# Side-chain swaps in an antibody Fv against an Amycolatopsis recombinase-domain protein

The target is a resolvase/invertase-type recombinase catalytic domain-containing protein from Amycolatopsis, possibly a single domain of it: MTEMTWLYNPAERGQSAEAWAIYRELFTKGITAAYIDLNDIGWNGDRQLSLRNFAALWRTYAAAGARHLVVFGGAADGEVAREYAALVPDAVLTVRRV

The starting antibody Fv is: VH: QVQLVQSGAEVKKPGASVKVSCKASGYFLFNDFISWVRQAPGQGLEWMGVIITNIGTEYAQKLQGRVTMTTDTSTSTAYMELRSLRSDDTAVYYCARLRTPSRVVWGQGTTVTVSS VL: DIQMTQSPSSLSASVGDRVTITCRASEDVSYVLSWYQQKPGKAPKLLIYAADKLQTGVPSRFSGSGSGTDFTLTISSLQPEDFATYYCQQLKSTFTFGQGTKLEIK

Backbone model:
Amino acid sequence: MTEMTWLYNPAERGQSAEAWAIYRELFTKGITAAYIDLNDIGWNGDRQLSLRNFAALWRTYAAAGARHLVVFGGAADGEVAREYAALVPDAVLTVRRV
Amino acid sequence: QVQLVQSGAEVKKPGASVKVSCKASGYFLFNDFISWVRQAPGQGLEWMGVIITNIGTEYAQKLQGRVTMTTDTSTSTAYMELRSLRSDDTAVYYCARLRTPSRVVWGQGTTVTVSS
Amino acid sequence: DIQMTQSPSSLSASVGDRVTITCRASEDVSYVLSWYQQKPGKAPKLLIYAADKLQTGVPSRFSGSGSGTDFTLTISSLQPEDFATYYCQQLKSTFTFGQGTKLEIK
């Protein structure tokens, strides 16, 4: 089971502060986590390429021992989150507007 | 296994800047905490700050304003720049990668000497 | 920044002795405390993490205890290779170290 936390903000503000807090919490619990910012992989452009890049990034992080995935989706809400979550085996998705 | 290889020794004059590099060999720096620690001659370990790539930084209060930490993920390299050097900045500077509190790797250290 | 205070600053002991070093945090750090050993000219070596968990490859004569603000490192029977400087480090916020405890042969 992989816990997947999706952070989105219609105004695309405040995401690094929330990601920092989640990372610090997971770190103190001894949990290896991964972070993907969808803006870095162009979710609004070539969607199919972005999906492939997301899956490849997750496979790399999972091989390194990650059990938690934090995603900053920018303005991408829960409908988009479900599309990307389908690429993460056994994902338990939590979507948060921040 | 991951190794952290730091740049070579530096000799600087007061007022100058120094930028120390820390390259992860055979390993990807994403999502790791990269911490910088220094040790003046005969003194204890002093935490300087930490960076998580693409998320944020946190610096020791006494160094705020003089230190900048960055990463370059394409080269798996972390950098620490210390500006406005003083003689009491003479120290060995270490980088450390922390994935969890138990999964820690240290660089070999970089000696920085600040003298006039 | 969270201040970490170690006691004692230095200690003389003999091979076979039981040694106790303490560390106090200026605020609650829960269990997120590490102990390091450092020998001259070398990077620090992790001994204990999460207050009481022994790092892989570290001899069982090393043990840690405590939570919150008060922490203890114990070496149950000193060996010649244990003469070094020991540091605590909290990893809750601003990853600060204690000032160190130098353990010397008597």

The site includes a helical stretch bearing Trp20, Tyr23, Arg24, Phe27 and Thr28, a loop from Gly30 to Thr32, and a strand bearing Tyr35 and Asp37, with Gln15, Asp40, Tyr61 and Ala64 nearby. Binder residues are marked VH or VL and numbered sequentially along each chain; unmarked residues are the target's. All structures are predicted, and every binding outcome is computed from them rather than measured. Each candidate is made from, and compared with, the best design so far, called the parent.

(1) VL Y31D replaces a CDR-L1 tyrosine that only grazes Thr28 and Lys29. Computed binding goes up, and the candidate becomes the parent. The aspartate makes no persistent contact, so the gain may reflect a longer-range attraction to Lys29.

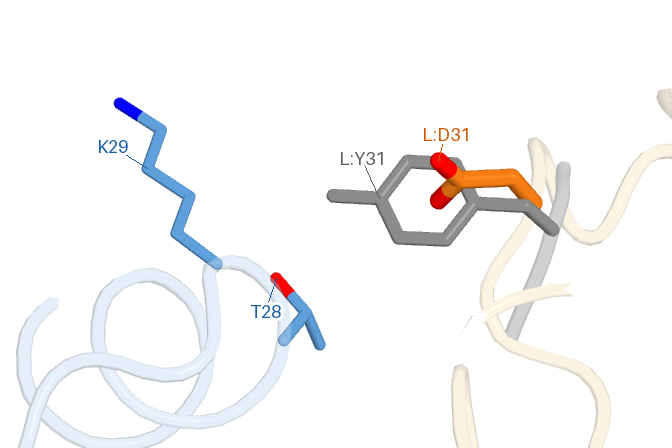
VL Y31D beside Thr28 and Lys29, with the old side chain gray, the new one orange and target residues blue. Each close-up shows one of several predicted models, with close polar atoms joined by dashes; the text counts only contacts that most of the models share.

(2) VH F30K/L98E changes a CDR-H1 phenylalanine lying against Tyr61 and Ala64 and a CDR-H3 leucine against Phe27. The pair is predicted to be severely damaging. No reliable complex emerges, plausibly because charges suit these nonpolar contacts poorly, though either swap could be responsible.

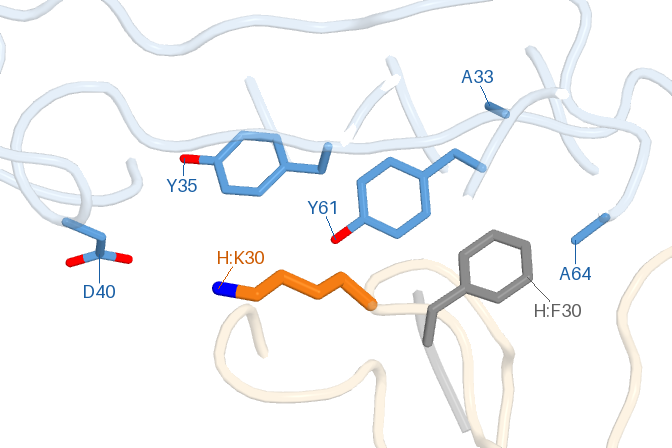
VH F30K overlaid on the parent's pose, near Tyr35, Tyr61 and Ala64.

(3) VH N54T alters a CDR-H2 asparagine in marginal contact with Gln15 and Tyr35. The candidate is a poorer predicted binder. Threonine retains only the faint Tyr35 contact, a difference too small to explain the decline clearly.

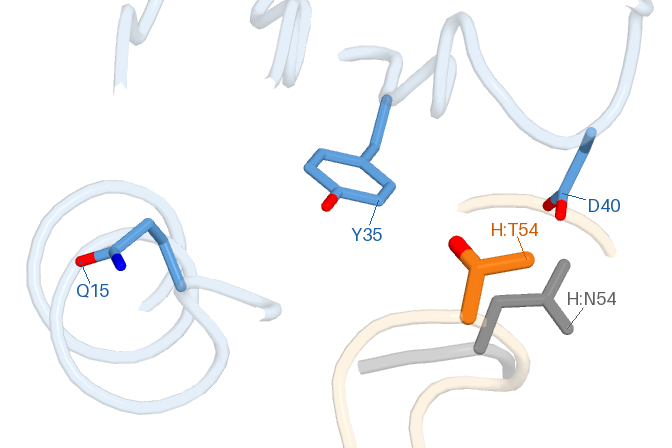
VH N54T with Gln15, Tyr35 and Asp40.

(4) VH T57F/P101T replaces a CDR-H2 threonine that brushes Trp20 and a CDR-H3 proline resting on Phe27. Computed binding falls sharply, and the Fv cannot be placed with confidence. Losing proline may loosen the loop, or phenylalanine may crowd Trp20.

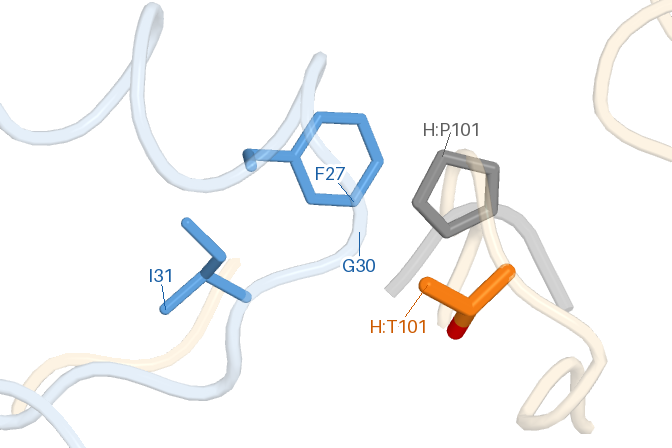
VH P101T overlaid on the parent's pose, near Phe27, Gly30 and Ile31.

(5) VH P101R/VL F95W changes that proline along with a CDR-L3 phenylalanine that also meets Phe27. The swaps are predicted to destabilize the complex greatly. The binding mode becomes uncertain, perhaps because the space around Phe27 cannot take both larger side chains.

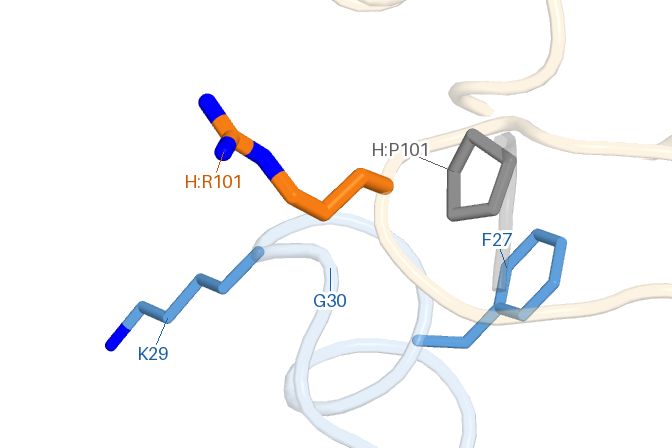
VH P101R overlaid on the parent's pose, near Phe27, Lys29 and Gly30.

(6) VH R103L/VL T94E removes a CDR-H3 arginine hydrogen-bonded to Thr32 and a CDR-L3 threonine at the edge of Arg24. This is a far poorer predicted binder. With no dependable structure, the cause stays open, although leucine cannot form the side-chain hydrogen bonds that arginine can.

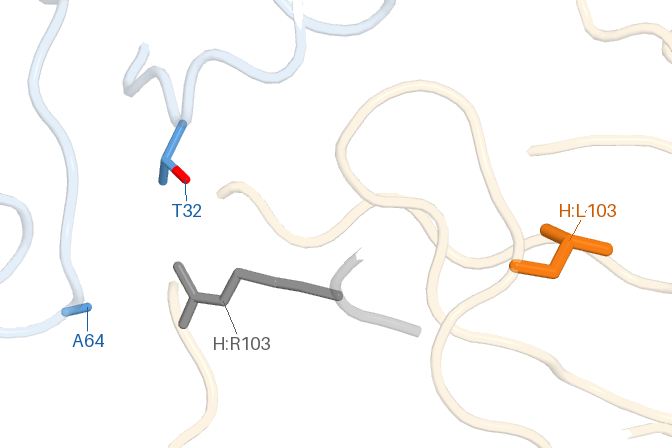
VH R103L overlaid on the parent's pose, near Thr32 and Ala64.

(7) VH F28E/I55L with VL V32P changes a CDR-H1 residue without steady contacts, a CDR-H2 isoleucine against Trp20, Tyr23 and Tyr35, and a CDR-L1 valine against Thr28. The set is predicted to be tolerated, with binding about level, and the parent stays. Leucine and proline keep their predecessors' partners, probably because they are similarly sized and nonpolar, while glutamate remains uninvolved.

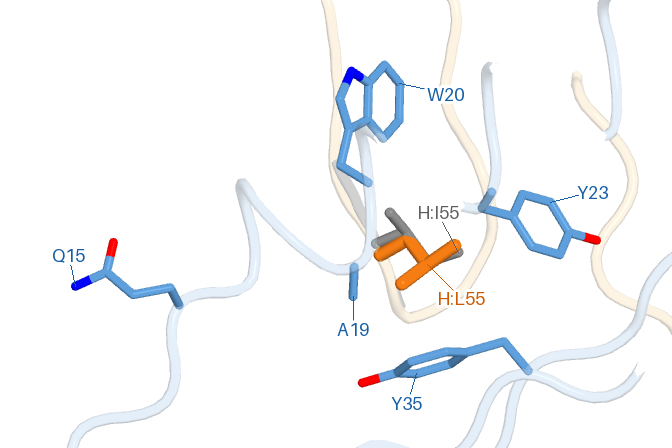
VH I55L with Trp20, Tyr23 and Tyr35.

(8) VH F28H/F33S/T57G combines two peripheral positions, one free of the target and one skimming Trp20, with the CDR-H1 phenylalanine that covers Tyr23, Arg24 and Phe27. Computed binding drops steeply, leaving no trustworthy pose. Loss of the central ring is the likeliest cause, although it is not isolated.

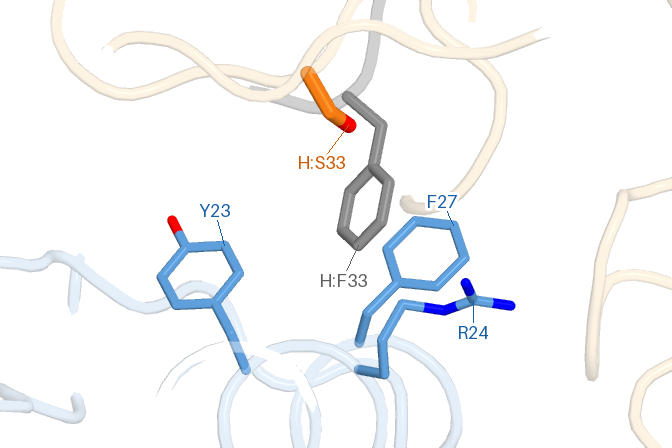
VH F33S overlaid on the parent's pose, near Tyr23, Arg24 and Phe27.

(9) VH N54K/T57Q lengthens two CDR-H2 residues, the first lightly touching Gln15 and Tyr35, the second Trp20. The pair is predicted to be advantageous and is carried forward. Lysine forms a salt bridge with Asp40, glutamine still only skims Trp20, and VH Arg103 loses its bond to Thr32. The new charge pair is the most plausible source of the gain.

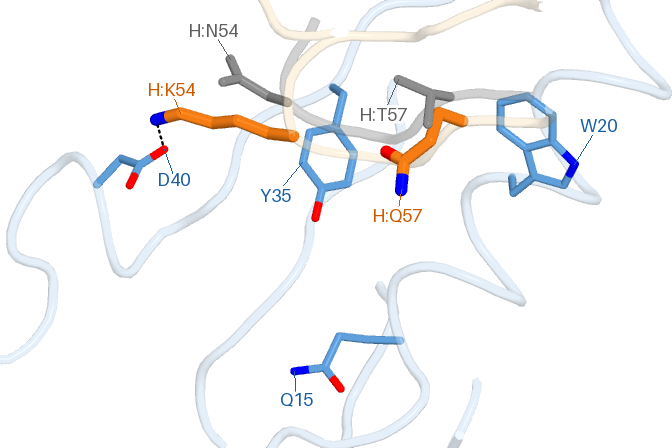
VH N54K/T57Q with Gln15, Trp20, Tyr35 and Asp40.

(10) VH L98Y/R99W with VL F95I alters CDR-H3 residues against Phe27 and Thr32, respectively, and the CDR-L3 ring against Arg24 and Phe27. Computed binding goes down. Tyrosine keeps Phe27, but tryptophan makes only glancing contact, isoleucine disengages, and VH Glu58 loses its salt bridge to Arg24. These losses seem to outweigh new hydrogen bonds to Tyr35 and Arg24.

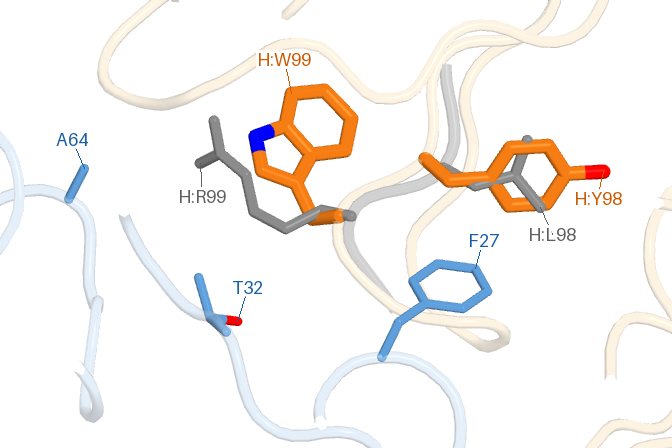
VH L98Y/R99W with Phe27, Thr32 and Ala64.

(11) VH F33V/P101Y with VL K92R replaces the ring over Tyr23, Arg24 and Phe27, the proline on Phe27, and a CDR-L3 lysine whose backbone bonds to Arg24. The combination is predicted to be highly damaging. Arginine preserves that bond, and tyrosine keeps Phe27 and adds a bond to the Thr28 backbone, but valine reaches only Phe27. The reduced coverage of the helix probably matters most.

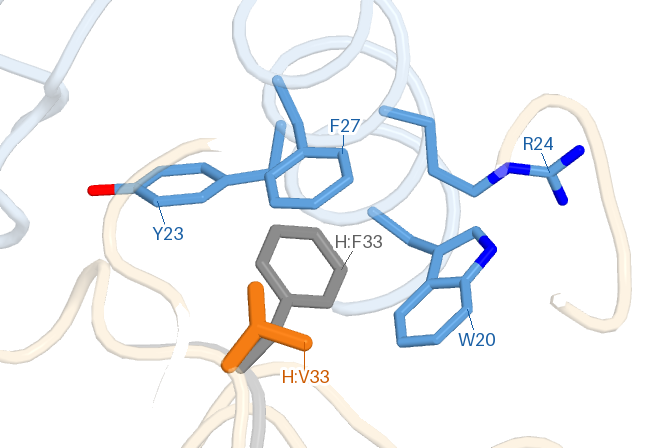
VH F33V with Trp20, Tyr23, Arg24 and Phe27.

(12) VH F30T/I52V/K54N changes a ring against Tyr61, a CDR-H2 isoleucine against Trp20 and Tyr23, and the lysine paired with Asp40. A poorer predicted binder results. Threonine bonds to the Tyr35 backbone, valine keeps both aromatic partners, and asparagine settles against Tyr35. Giving up the salt bridge and the Tyr61 contact may account for the decline.

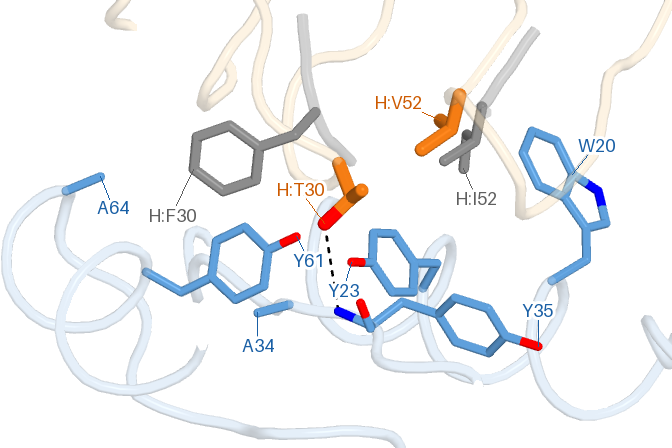
VH F30T/I52V with Trp20, Tyr23, Tyr35 and Tyr61.

(13) VH I52V/L98Y with VL T94G revisits the isoleucine on Trp20 and Tyr23, the leucine on Phe27, and the threonine bordering Arg24. These swaps are predicted to stabilize the complex, and all enter the parent. Each position keeps its partners, while VH Phe33 gains Trp20, as in candidate 12, perhaps because the smaller valine leaves room. VH Lys54 packing with Asp40 and VL Leu91 packing with Phe27 are lost, so the contacts explain the gain only partly. Both VH swaps appeared earlier in poorer predicted binders, a reminder that a combination says little about each member.

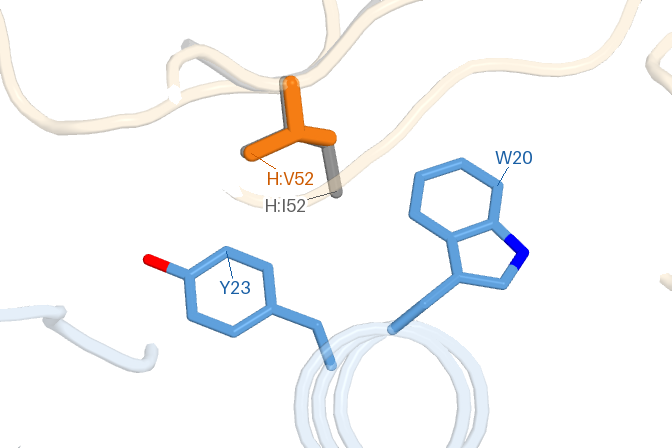
VH I52V with Trp20 and Tyr23.

(14) VH F33L/I55V/R103K shortens the ring spanning Trp20, Tyr23, Arg24 and Phe27, the isoleucine against Ala19, Trp20, Tyr23 and Tyr35, and an arginine now just brushing Thr32 and Ala64. Computed binding declines. Leucine loses Trp20 and Arg24, valine loses Ala19, and lysine has no lasting partner, suggesting that smaller side chains underfill the interface.

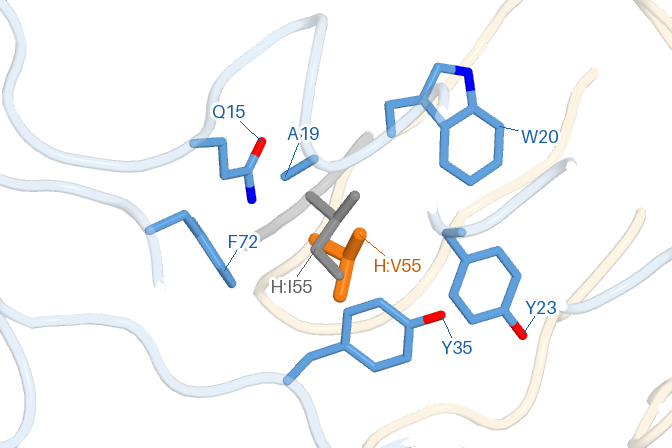
VH I55V with Ala19, Trp20, Tyr23 and Tyr35.

(15) VH F33Y/T100P changes the same central ring and a CDR-H3 threonine resting on Gly30. This is a better predicted binder and becomes the parent. Tyrosine keeps the ring's contacts and adds hydrogen bonds to the backbone of Tyr23 and Arg24. Proline lies against Phe27, Gly30, Ile31 and Thr32, with a backbone bond to Thr32, while VH Pro101 leaves Phe27 and VH Asn31 gains a bond to Tyr61. Either swap, or both, could supply the benefit.

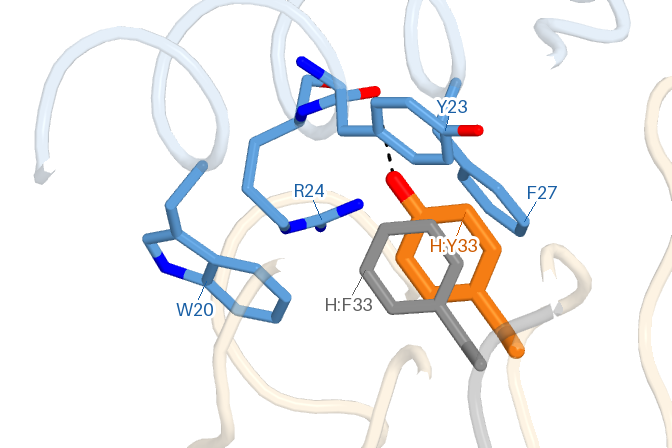
VH F33Y with Trp20, Tyr23, Arg24 and Phe27.

(16) VH P100Q alone replaces the proline fitted against Phe27 and the Gly30 to Thr32 loop. It is predicted to destabilize the complex. Glutamine hydrogen-bonds to Gly30 and Thr32 but gives up Phe27 and Ile31, and the VH Asn31 bond to Tyr61 disappears. Proline's compact, rigid ring appears to suit this surface better than a flexible polar chain.

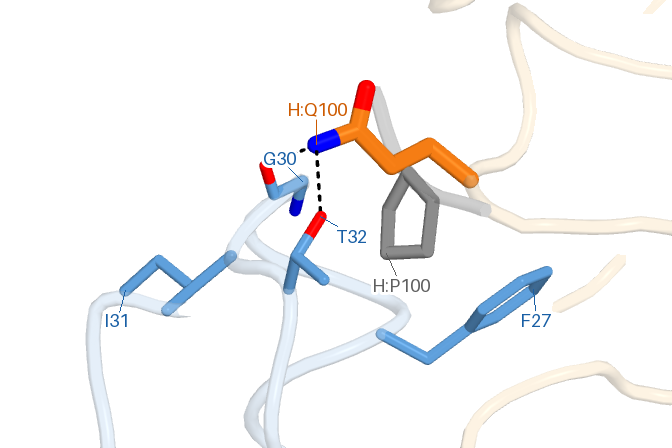
VH P100Q with Phe27, Gly30, Ile31 and Thr32.

(17) VH L29F/Y33I/R99S alters a CDR-H1 leucine without steady contacts, the tyrosine packed and hydrogen-bonded along the helix, and the arginine against Thr32. Computed binding goes down by a large margin. Isoleucine holds only Tyr23 and Phe27, and neither phenylalanine nor serine engages the target. The lost aromatic coverage and hydrogen bonds are again the likely main cost.

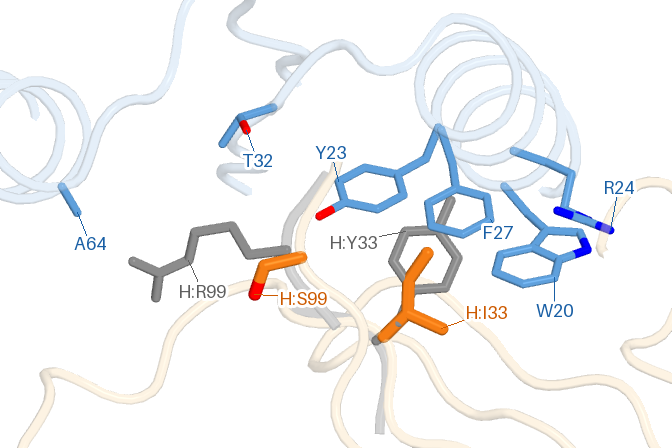
VH Y33I/R99S with Trp20, Tyr23, Arg24, Phe27 and Thr32.

The best design overall is candidate 15, a far better predicted binder than the start, with a confidently modelled interface. It carries VH F33Y/I52V/N54K/T57Q/L98Y/T100P and VL Y31D/T94G: VH: QVQLVQSGAEVKKPGASVKVSCKASGYFLFNDYISWVRQAPGQGLEWMGVIVTKIGQEYAQKLQGRVTMTTDTSTSTAYMELRSLRSDDTAVYYCARYRPPSRVVWGQGTTVTVSS VL: DIQMTQSPSSLSASVGDRVTITCRASEDVSDVLSWYQQKPGKAPKLLIYAADKLQTGVPSRFSGSGSGTDFTLTISSLQPEDFATYYCQQLKSGFTFGQGTKLEIK

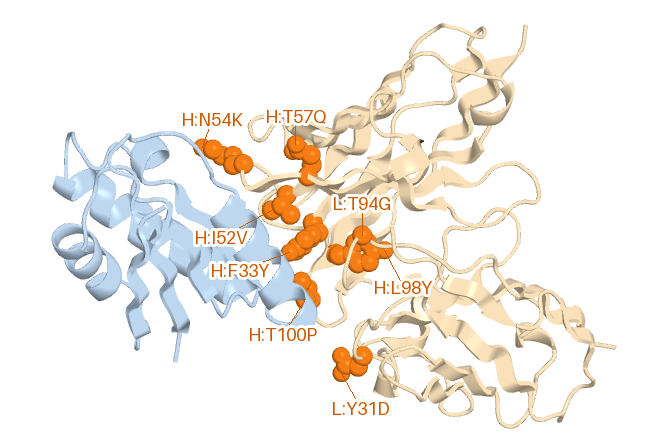
The final complex, with the target pale blue, the binder pale orange and side chains that differ from the start as orange spheres.

The predictions favor a binder that covers the helical face from Trp20 to Phe27. VH position 33 is best served by an aromatic ring, with tyrosine also able to bond to the helix backbone; every candidate with a smaller residue there fares worse, though always alongside other swaps. Trp20 and Tyr23 suit aliphatic partners, namely valine at VH 52 and isoleucine or leucine at VH 55. Phe27 is enclosed by VH Tyr98, VH Pro100, VL Leu91 and VL Phe95, with VH Pro100 also fitting the adjacent loop.

At the rim, the models favor lysine at VH 54, which pairs with Asp37 and Asp40 in the final complex, and aspartate over tyrosine at VL 31. They argue against introducing charges at nonpolar contacts, exchanging VH Pro100 for glutamine and, less certainly because those swaps are never isolated, replacing VH Arg99, VH Pro101 or VL Phe95.